A protein surface made mostly of loops poses an awkward chemical problem: a binder has to cover nonpolar side chains while accommodating the charges and exposed backbone between them. The site considered here, on a phosphatidylinositol kinase from the Terrabacteria group, mixes valines, prolines and tryptophans with arginines. Every structure and outcome below reflects a computed view of the interface, not a laboratory measurement.

Target sequence: MEVLGRLPGSSNQALVVLVHHPDLAEPFHAVYKASRAERPLFDFPAGTLARREVAAFLVSEATGWGIVPPTVLREGPFGEGMVQQWIHADPGVDLVAMVVGDDPRLRRMAVFDAIVNNTDRKGGHLLPMPDGHVFGVDHGVTFSTVPKLRTVLWGWMGTPFEPDEIEGLERVRAELTGDLGPRLRELLAPAEVTVTKRRVAALLRSGRFPRPRRDWPAIPWPAF

Starting minibinder, 63 residues: MDPYEIGMGPAERKEYRKNKARFYALAKDIIKFWMKETGIDSEKNPDLVQELTQEFIKKWPSV

Predicted starting complex, target first:
């Protein structure tokens, strides 16, 4: 793993790295966030944000939606951290118009953020691709046991989920009782896994996108 | 004039105003949702939408 530079604008110290893998003909670019370099947050335990990034990836895989790019916990030049494939977003997409206009391509992201209780879904964390797929990144402030959903993606608040969104929620629920549960317990506190199971069940019971809390700042600043 | 703009150069002020406008658009949608939930027609009450959005935003970005 070779360090190429810093990724500016991240809430954590993020590095762009070149990764060599024996099974790949060519190296690939990735983002490396060392746990030891994490800035302290009042509402998340110190040294846990990289582990939450990996947990978010595992939940994304359980949805079947490929929201989070491949993300692993690995030893790097500055200790253990998360390593995530670097995504080259389509520069031709008007991201602000997409978000403000409630583009349907963002519906799965809003469901995913509700599942993981994402505290910081900024518009800049959305990486639209030329084929219409949208990746999400920067999931360090997730899985709190306290409801803290804060996002730019409120366009469907209170409305019913679509059938494919229900199917994704059902897959996550099933996976949480299978292999996903123990894997998340290696990354998160036991209470955080328990509350995630309850949150998914509640989303399925309501069948509807969550509504913003009046007693919580529902939109991040800056929004993008 | 917004006090946060004091001391900004032209390019910095332009970017700040864009971010603020984007934030306002999103906040307004939440306000209209809450108005609808309580039975208040936002299309018939545009001044109330503006007033409630400004009140909502005063709590931000202090968090």
């Amino acid at each position: 793993m070779e360090v190429l530079g810093r990724l500016p604008g991240s809430s954590n110290q993020a590095l762009v790295v070149l990764v060599h893998h024996p099974d790949l003909a060519e190296p690939f670019h990735a983002v490396y966030k060392a746990s030891r370099a994490e800035r302290p947050l009042f509402d998340f335990p110190a040294g846990t944000l990289a582990r939450r990034e990996v947990a978010a990836f595992l939940v994304s895989e359980a949805t079947g939606w490929g929201i989070v790019p491949p993300t692993v916990l690995r030893e790097g030049p500055f200790g253990e951290g998360m390593v995530q494939q670097w995504i080259h977003a389509d520069p031709g997409v008007d991201l602000v118009a997409m978000v403000v206009g409630d583009d349907p391509r963002l519906r799965r992201m809003a469901v995913f953020d509700a599942i993981v209780n994402n505290t910081d879904r900024k518009g800049g964390h959305l990486l639209p691709m030329p084929d219409g797929h949208v990746f999400g990144v920067d999931h360090g402030v997730t899985f709190s046991t306290v409801p803290k959903l804060r996002t730019v993606l409120w366009g469907w608040m209170g409305t019913p989920f679509e059938p494919d969104e229900i199917e994704g929620l059902e897959r996550v629920r099933a996976e949480l009782t299978g292999d996903l549960g123990p894997r998340l317990r290696e990354l998160l506190a036991p209470a955080e896994v328990t509350v995630t199971k309850r949150r998914v069940a509640a989303l399925l019971r309501s069948g509807r996108f969550p509504r913003p809390r009046r007693d919580w700042p529902a939109i991040p600043w800056p929004a993008f | 004039m917004d006090p946060y703009e004091i001391g900004m150069g032209p390019a910095e002020r332009k970017e700040y105003r864009k971010n603020k406008a984007r934030f306002y658009a999103l906040a307004k949608d939440i306000i209209k949702f809450w108005m609808k939930e309580t039975g208040i027609d936002s299309e018939k009450n545009p001044d109330l939408v503006q007033e409630l959005t400004q009140e909502f935003i005063k709590k931000w970005p202090s968090v």

Each candidate is compared with the reference, the best design so far, which is initially the starting sequence. All swaps are in the binder.

L26->E, in helix 1, is expected to reduce affinity. It trades a nonpolar side chain for an acid, but neither design can be placed reliably on the target, so contacts cannot explain the result.

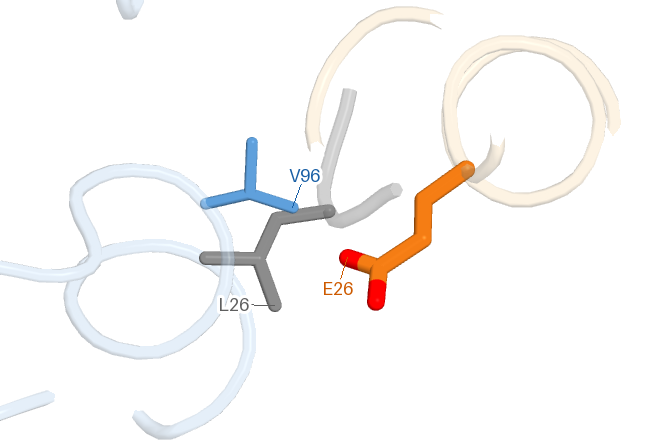
L26->E near target V96, with the old binder laid onto the new pose (old side chain gray, new one orange, target residues blue). Each close-up shows one of several predicted models, with close polar atoms joined by dashes; the text goes by what most predictions agree on, which may be fewer bonds.

T38->D is expected to enhance affinity greatly. The binder now has a well-defined placement, in which D38 on helix 1 forms a salt bridge with target R214. That charge pairing, unavailable to threonine, plausibly helps position the helix. This candidate becomes the reference.

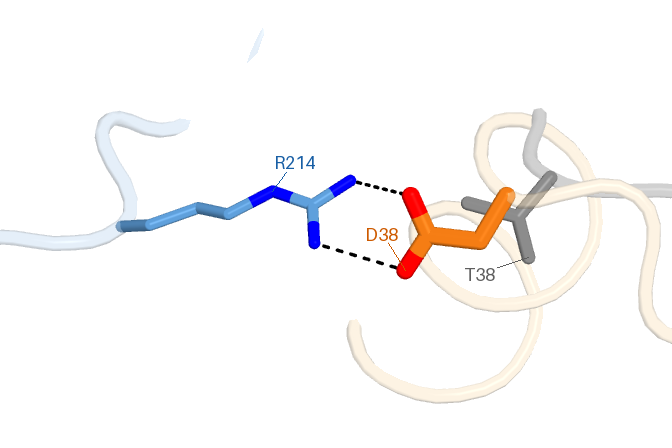
T38->D beside target R214.

R22->F leaves predicted affinity about the same. On helix 1, the arginine lies against target V96 and F224, whereas the ring meets V99, V100, V152, A223 and F224. Binder N19 gains hydrogen bonds to the target backbone and binder L26 reaches target W154, while binder F23 loses target P220. The richer contacts bring no clear benefit, and the swap is set aside.

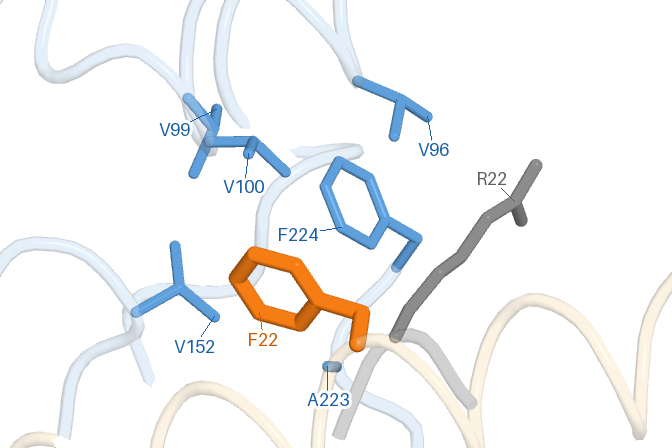
R22->F among target V96, V99, V100, V152, A223 and F224.

For R22->F + I30->F + F33->W, a large reduction in affinity is expected. No reliable binding arrangement remains. In the reference, I30 nestles among target W154, M157, P212 and I219, and F33 rests on M157, R211 and P212. Since R22->F alone is tolerated, crowding by the other enlarged helix 1 side chains is a reasonable inference, though neither is tested separately.

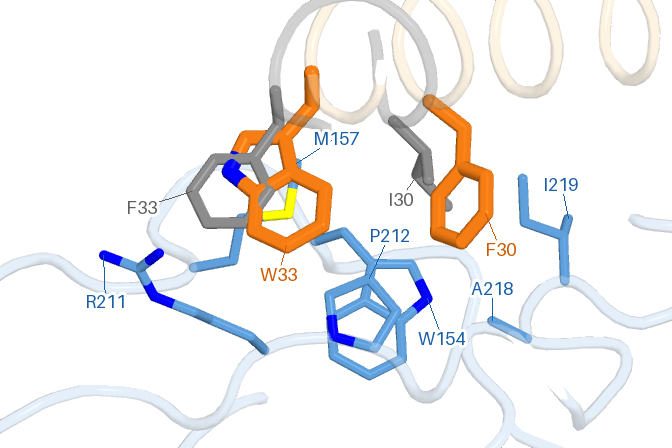
I30->F + F33->W with target W154, M157, R211, P212 and I219.

P61->Q, in the binder's C-terminal loop, is expected to enhance affinity. Proline has no lasting target contact, but glutamine leans on target W221 and hydrogen-bonds to it through the binder backbone. Binder V63 also gains a backbone hydrogen bond to target R150 and contact with P217. Removing proline's constraint may let the tail settle onto the target. The reference now carries D38 and Q61.

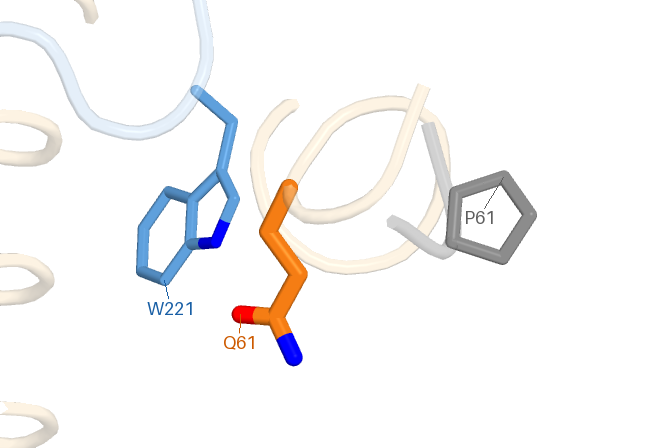
P61->Q beside target W221, with the old binder laid onto the new pose.

Enhanced affinity is predicted for R22->F + Q50->E + S62->H. F22 again occupies the target's valine-rich patch, with the same gains at binder N19 and L26. In the tail, H62 lies against target W221 and hydrogen-bonds to it, where serine only grazes it. Position 50, on helix 2, has no steady partner before or after. The histidine is a tempting explanation, but no candidate isolates it. All three swaps enter the reference.

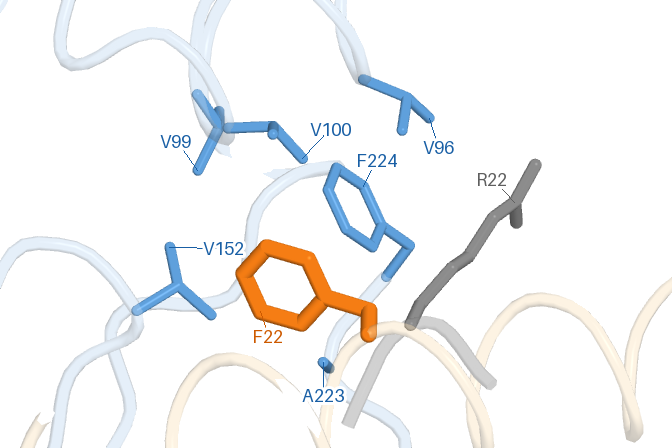
The R22->F swap of this candidate, with target V96, V99, V100, V152, A223 and F224.

K20->Y + F23->Y + W60->Q is expected to reduce affinity. On helix 1, position 20 still only brushes target W221, while Y23 keeps target I219 and W221 and adds A223. On helix 2, W60 spans target D215, W216 and P217, but glutamine retains only P217. That lost coverage may be responsible, although the combined swaps prevent a firm assignment.

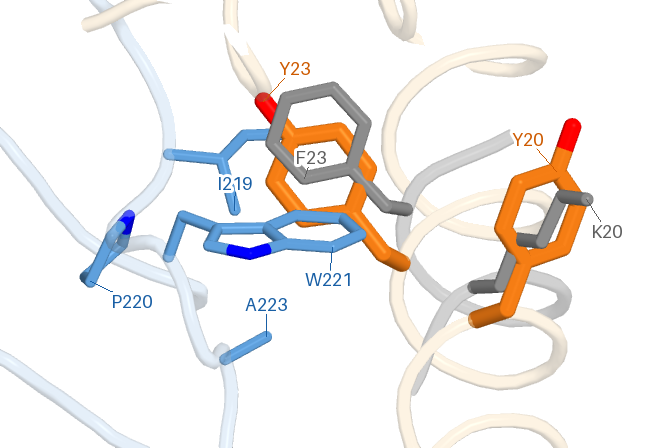
K20->Y + F23->Y near target I219, P220, W221 and A223.

With K18->R, expected affinity is essentially unchanged. This helix 1 side chain keeps its positive charge and shifts from target V96 to F224, apparently an even trade. The reference keeps K18.

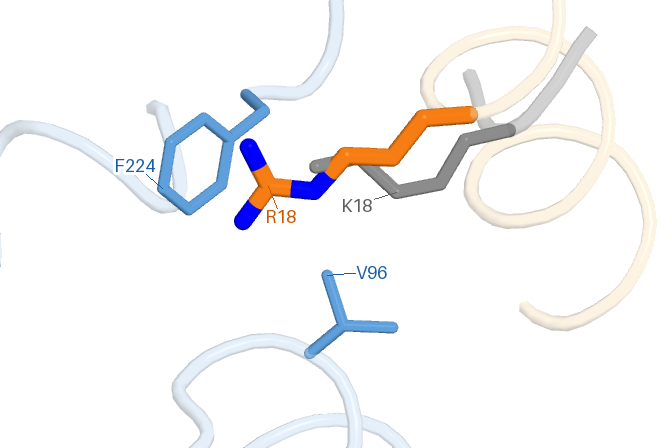
K18->R with target V96 and F224.

V63->W is predicted to reduce affinity. The terminal valine touches target P217 and makes a backbone hydrogen bond to R150. Tryptophan gives up both for contact with target W221, and binder H62 loses its hydrogen bond to that residue. The bulky ring seems to rearrange the tail.

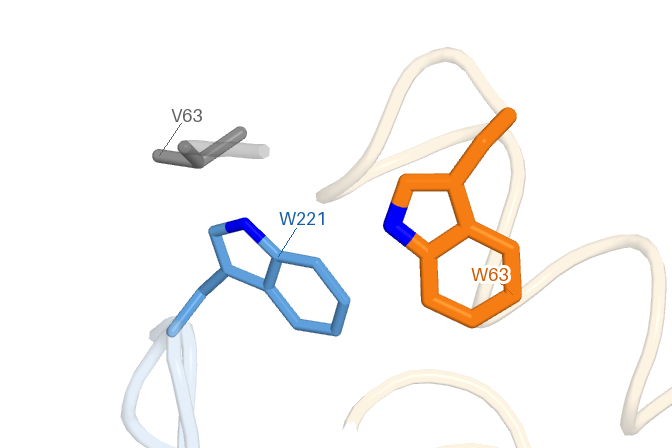
V63->W beside target W221, with the old binder laid onto the new pose.

L26->W + W34->D + E37->Q is expected to reduce affinity sharply. The binder no longer has a dependable placement. In the reference, L26 fits against target V152, W154 and I219; W34 lies along target P212, R213 and R214, with hydrogen bonds at either end; and E37 forms salt bridges with target R211 and R214. Added bulk, a lost ring and a neutralized acid could each contribute.

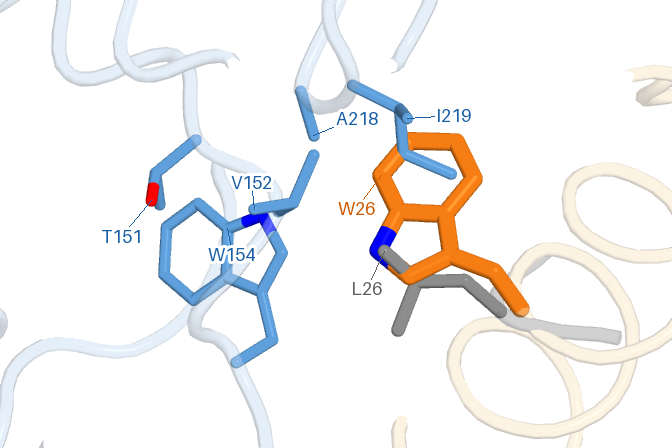
L26->W near target T151, V152, W154, A218 and I219, with the variant laid onto the earlier design's pose.

A large drop in predicted affinity follows W60->I. Isoleucine keeps target P217 but leaves D215 and W216. Binder F56 also loses target I219, and binder H62 parts from target W221. Being nonpolar is apparently not enough here, and the broad indole may also support neighbouring contacts.

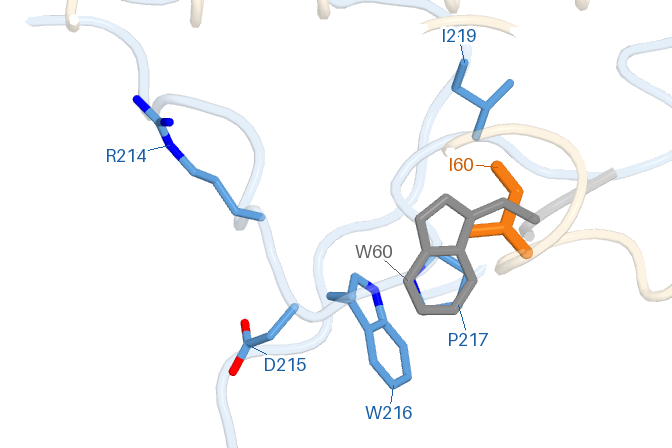
W60->I with target R214, D215, W216, P217 and I219.

A27->S makes no appreciable difference to expected affinity. Either small side chain on helix 1 only skims target I219, so the added hydroxyl probably has little to alter. A27 stays.

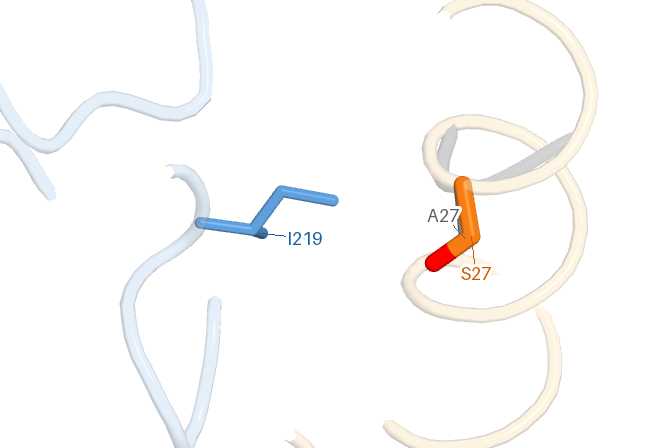
A27->S beside target I219.

For N19->Y, on helix 1, the prediction is reduced affinity. Asparagine hydrogen-bonds to the backbone of target A223 and F224. Tyrosine preserves the contacts with W221 and P222 and rests against F224, but forfeits those bonds. A compact amide appears to suit this exposed backbone better than a ring.

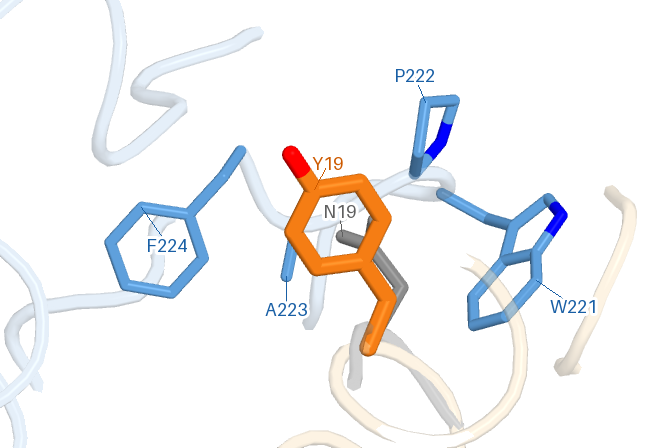
N19->Y with target W221, P222, A223 and F224.

D38->E is expected to hold affinity roughly level. The longer acid preserves the salt bridge with target R214, suggesting that charge matters more than reach. Nearby, binder W34 loses its hydrogen bond to target P212 and its contact with R213, without evident net cost. The reference retains D38.

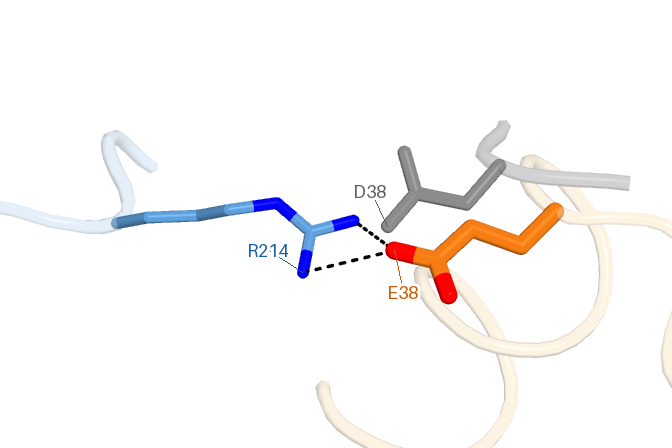
D38->E beside target R214.

Predicted affinity is about the same after F33->Y. The ring still covers target M157 and R211, though no longer G158, so the hydroxyl seems tolerated without being useful. F33 remains.

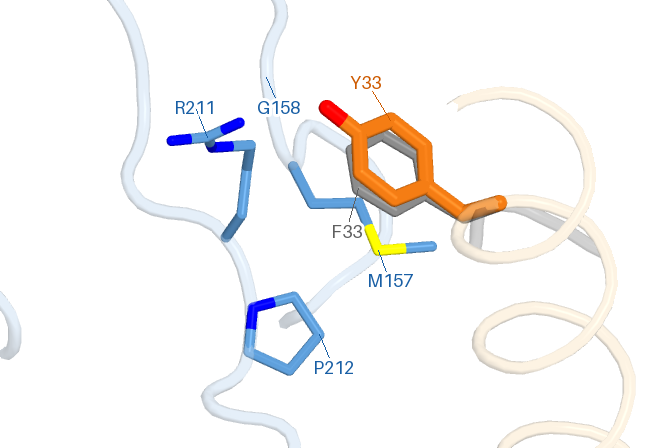
F33->Y with target M157, G158, R211 and P212.

W60->M is expected to reduce affinity greatly. Methionine reaches target P217 and I219 but, like isoleucine, misses D215 and W216. Binder F56 loses target I219, while the tail loses Q61's packing and H62's hydrogen bond at target W221. A flexible nonpolar chain seems no better a substitute than a branched one.

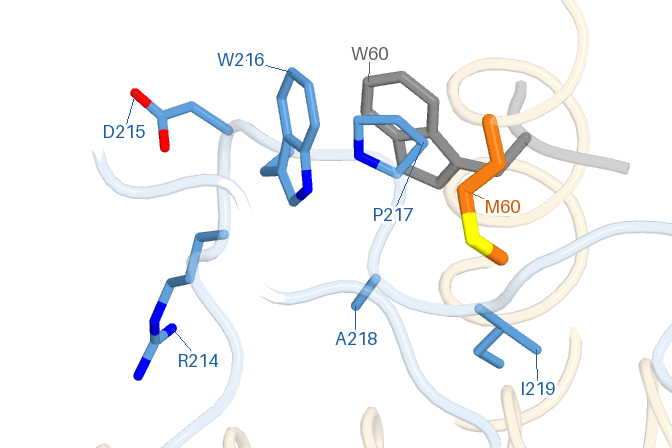
W60->M along the target loop from R214 to I219.

Reduced affinity is expected from W60->E. Glutamate keeps target P217 and loses D215 and W216, but it hydrogen-bonds to the backbone of A218 and I219. Those bonds may explain why the penalty is milder than with isoleucine or methionine. Farther away, binder N19 loses its hydrogen bond to target A223.

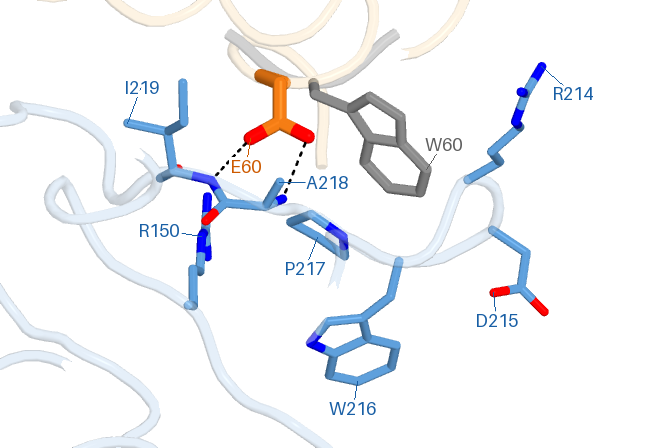
W60->E with target R150 and the loop from R214 to I219.

The best design in the series carries R22->F + T38->D + Q50->E + P61->Q + S62->H. Its interface is modelled with confidence, and its predicted affinity is far above that of the start.

Final sequence: MDPYEIGMGPAERKEYRKNKAFFYALAKDIIKFWMKEDGIDSEKNPDLVEELTQEFIKKWQHV

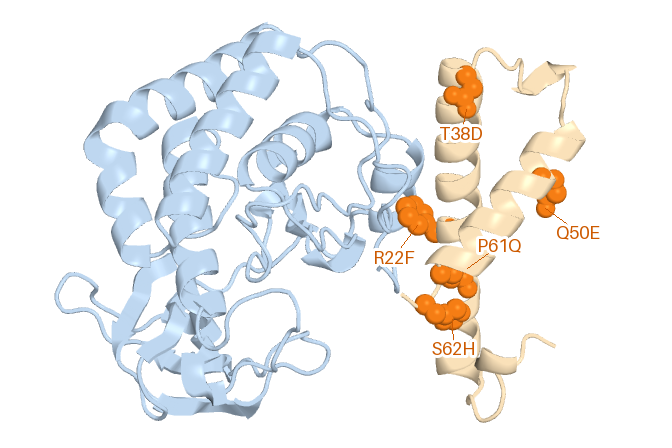
The whole final complex, with the target pale blue, the binder pale orange and side chains that differ from the start as orange spheres.

The predictions favor a binder whose first helix presents a nonpolar face with polar anchors at both ends. F22, F23, L26, I30 and F33 cover the target's valine patch and the surface around W154, M157 and I219, while binder W34 follows target P212 to R214. At one end, an amide at position 19 meets exposed target backbone. At the other, E37 pairs with target R211 and R214, and either acid at position 38 pairs with R214. Beyond this helix, the preference is for tryptophan at 60 across target D215 to P217, followed by a tail with Q61 and H62 at target W221 and a compact valine at 63.

Binder positions 18, 27 and 33 tolerate the conservative swaps tried. The predictions argue against replacing W60, keeping proline at 61, or placing large rings at 19 or 63. On the less specific evidence of combined swaps, they also discourage enlarging positions 26, 30 and 33 or giving up W34 and E37.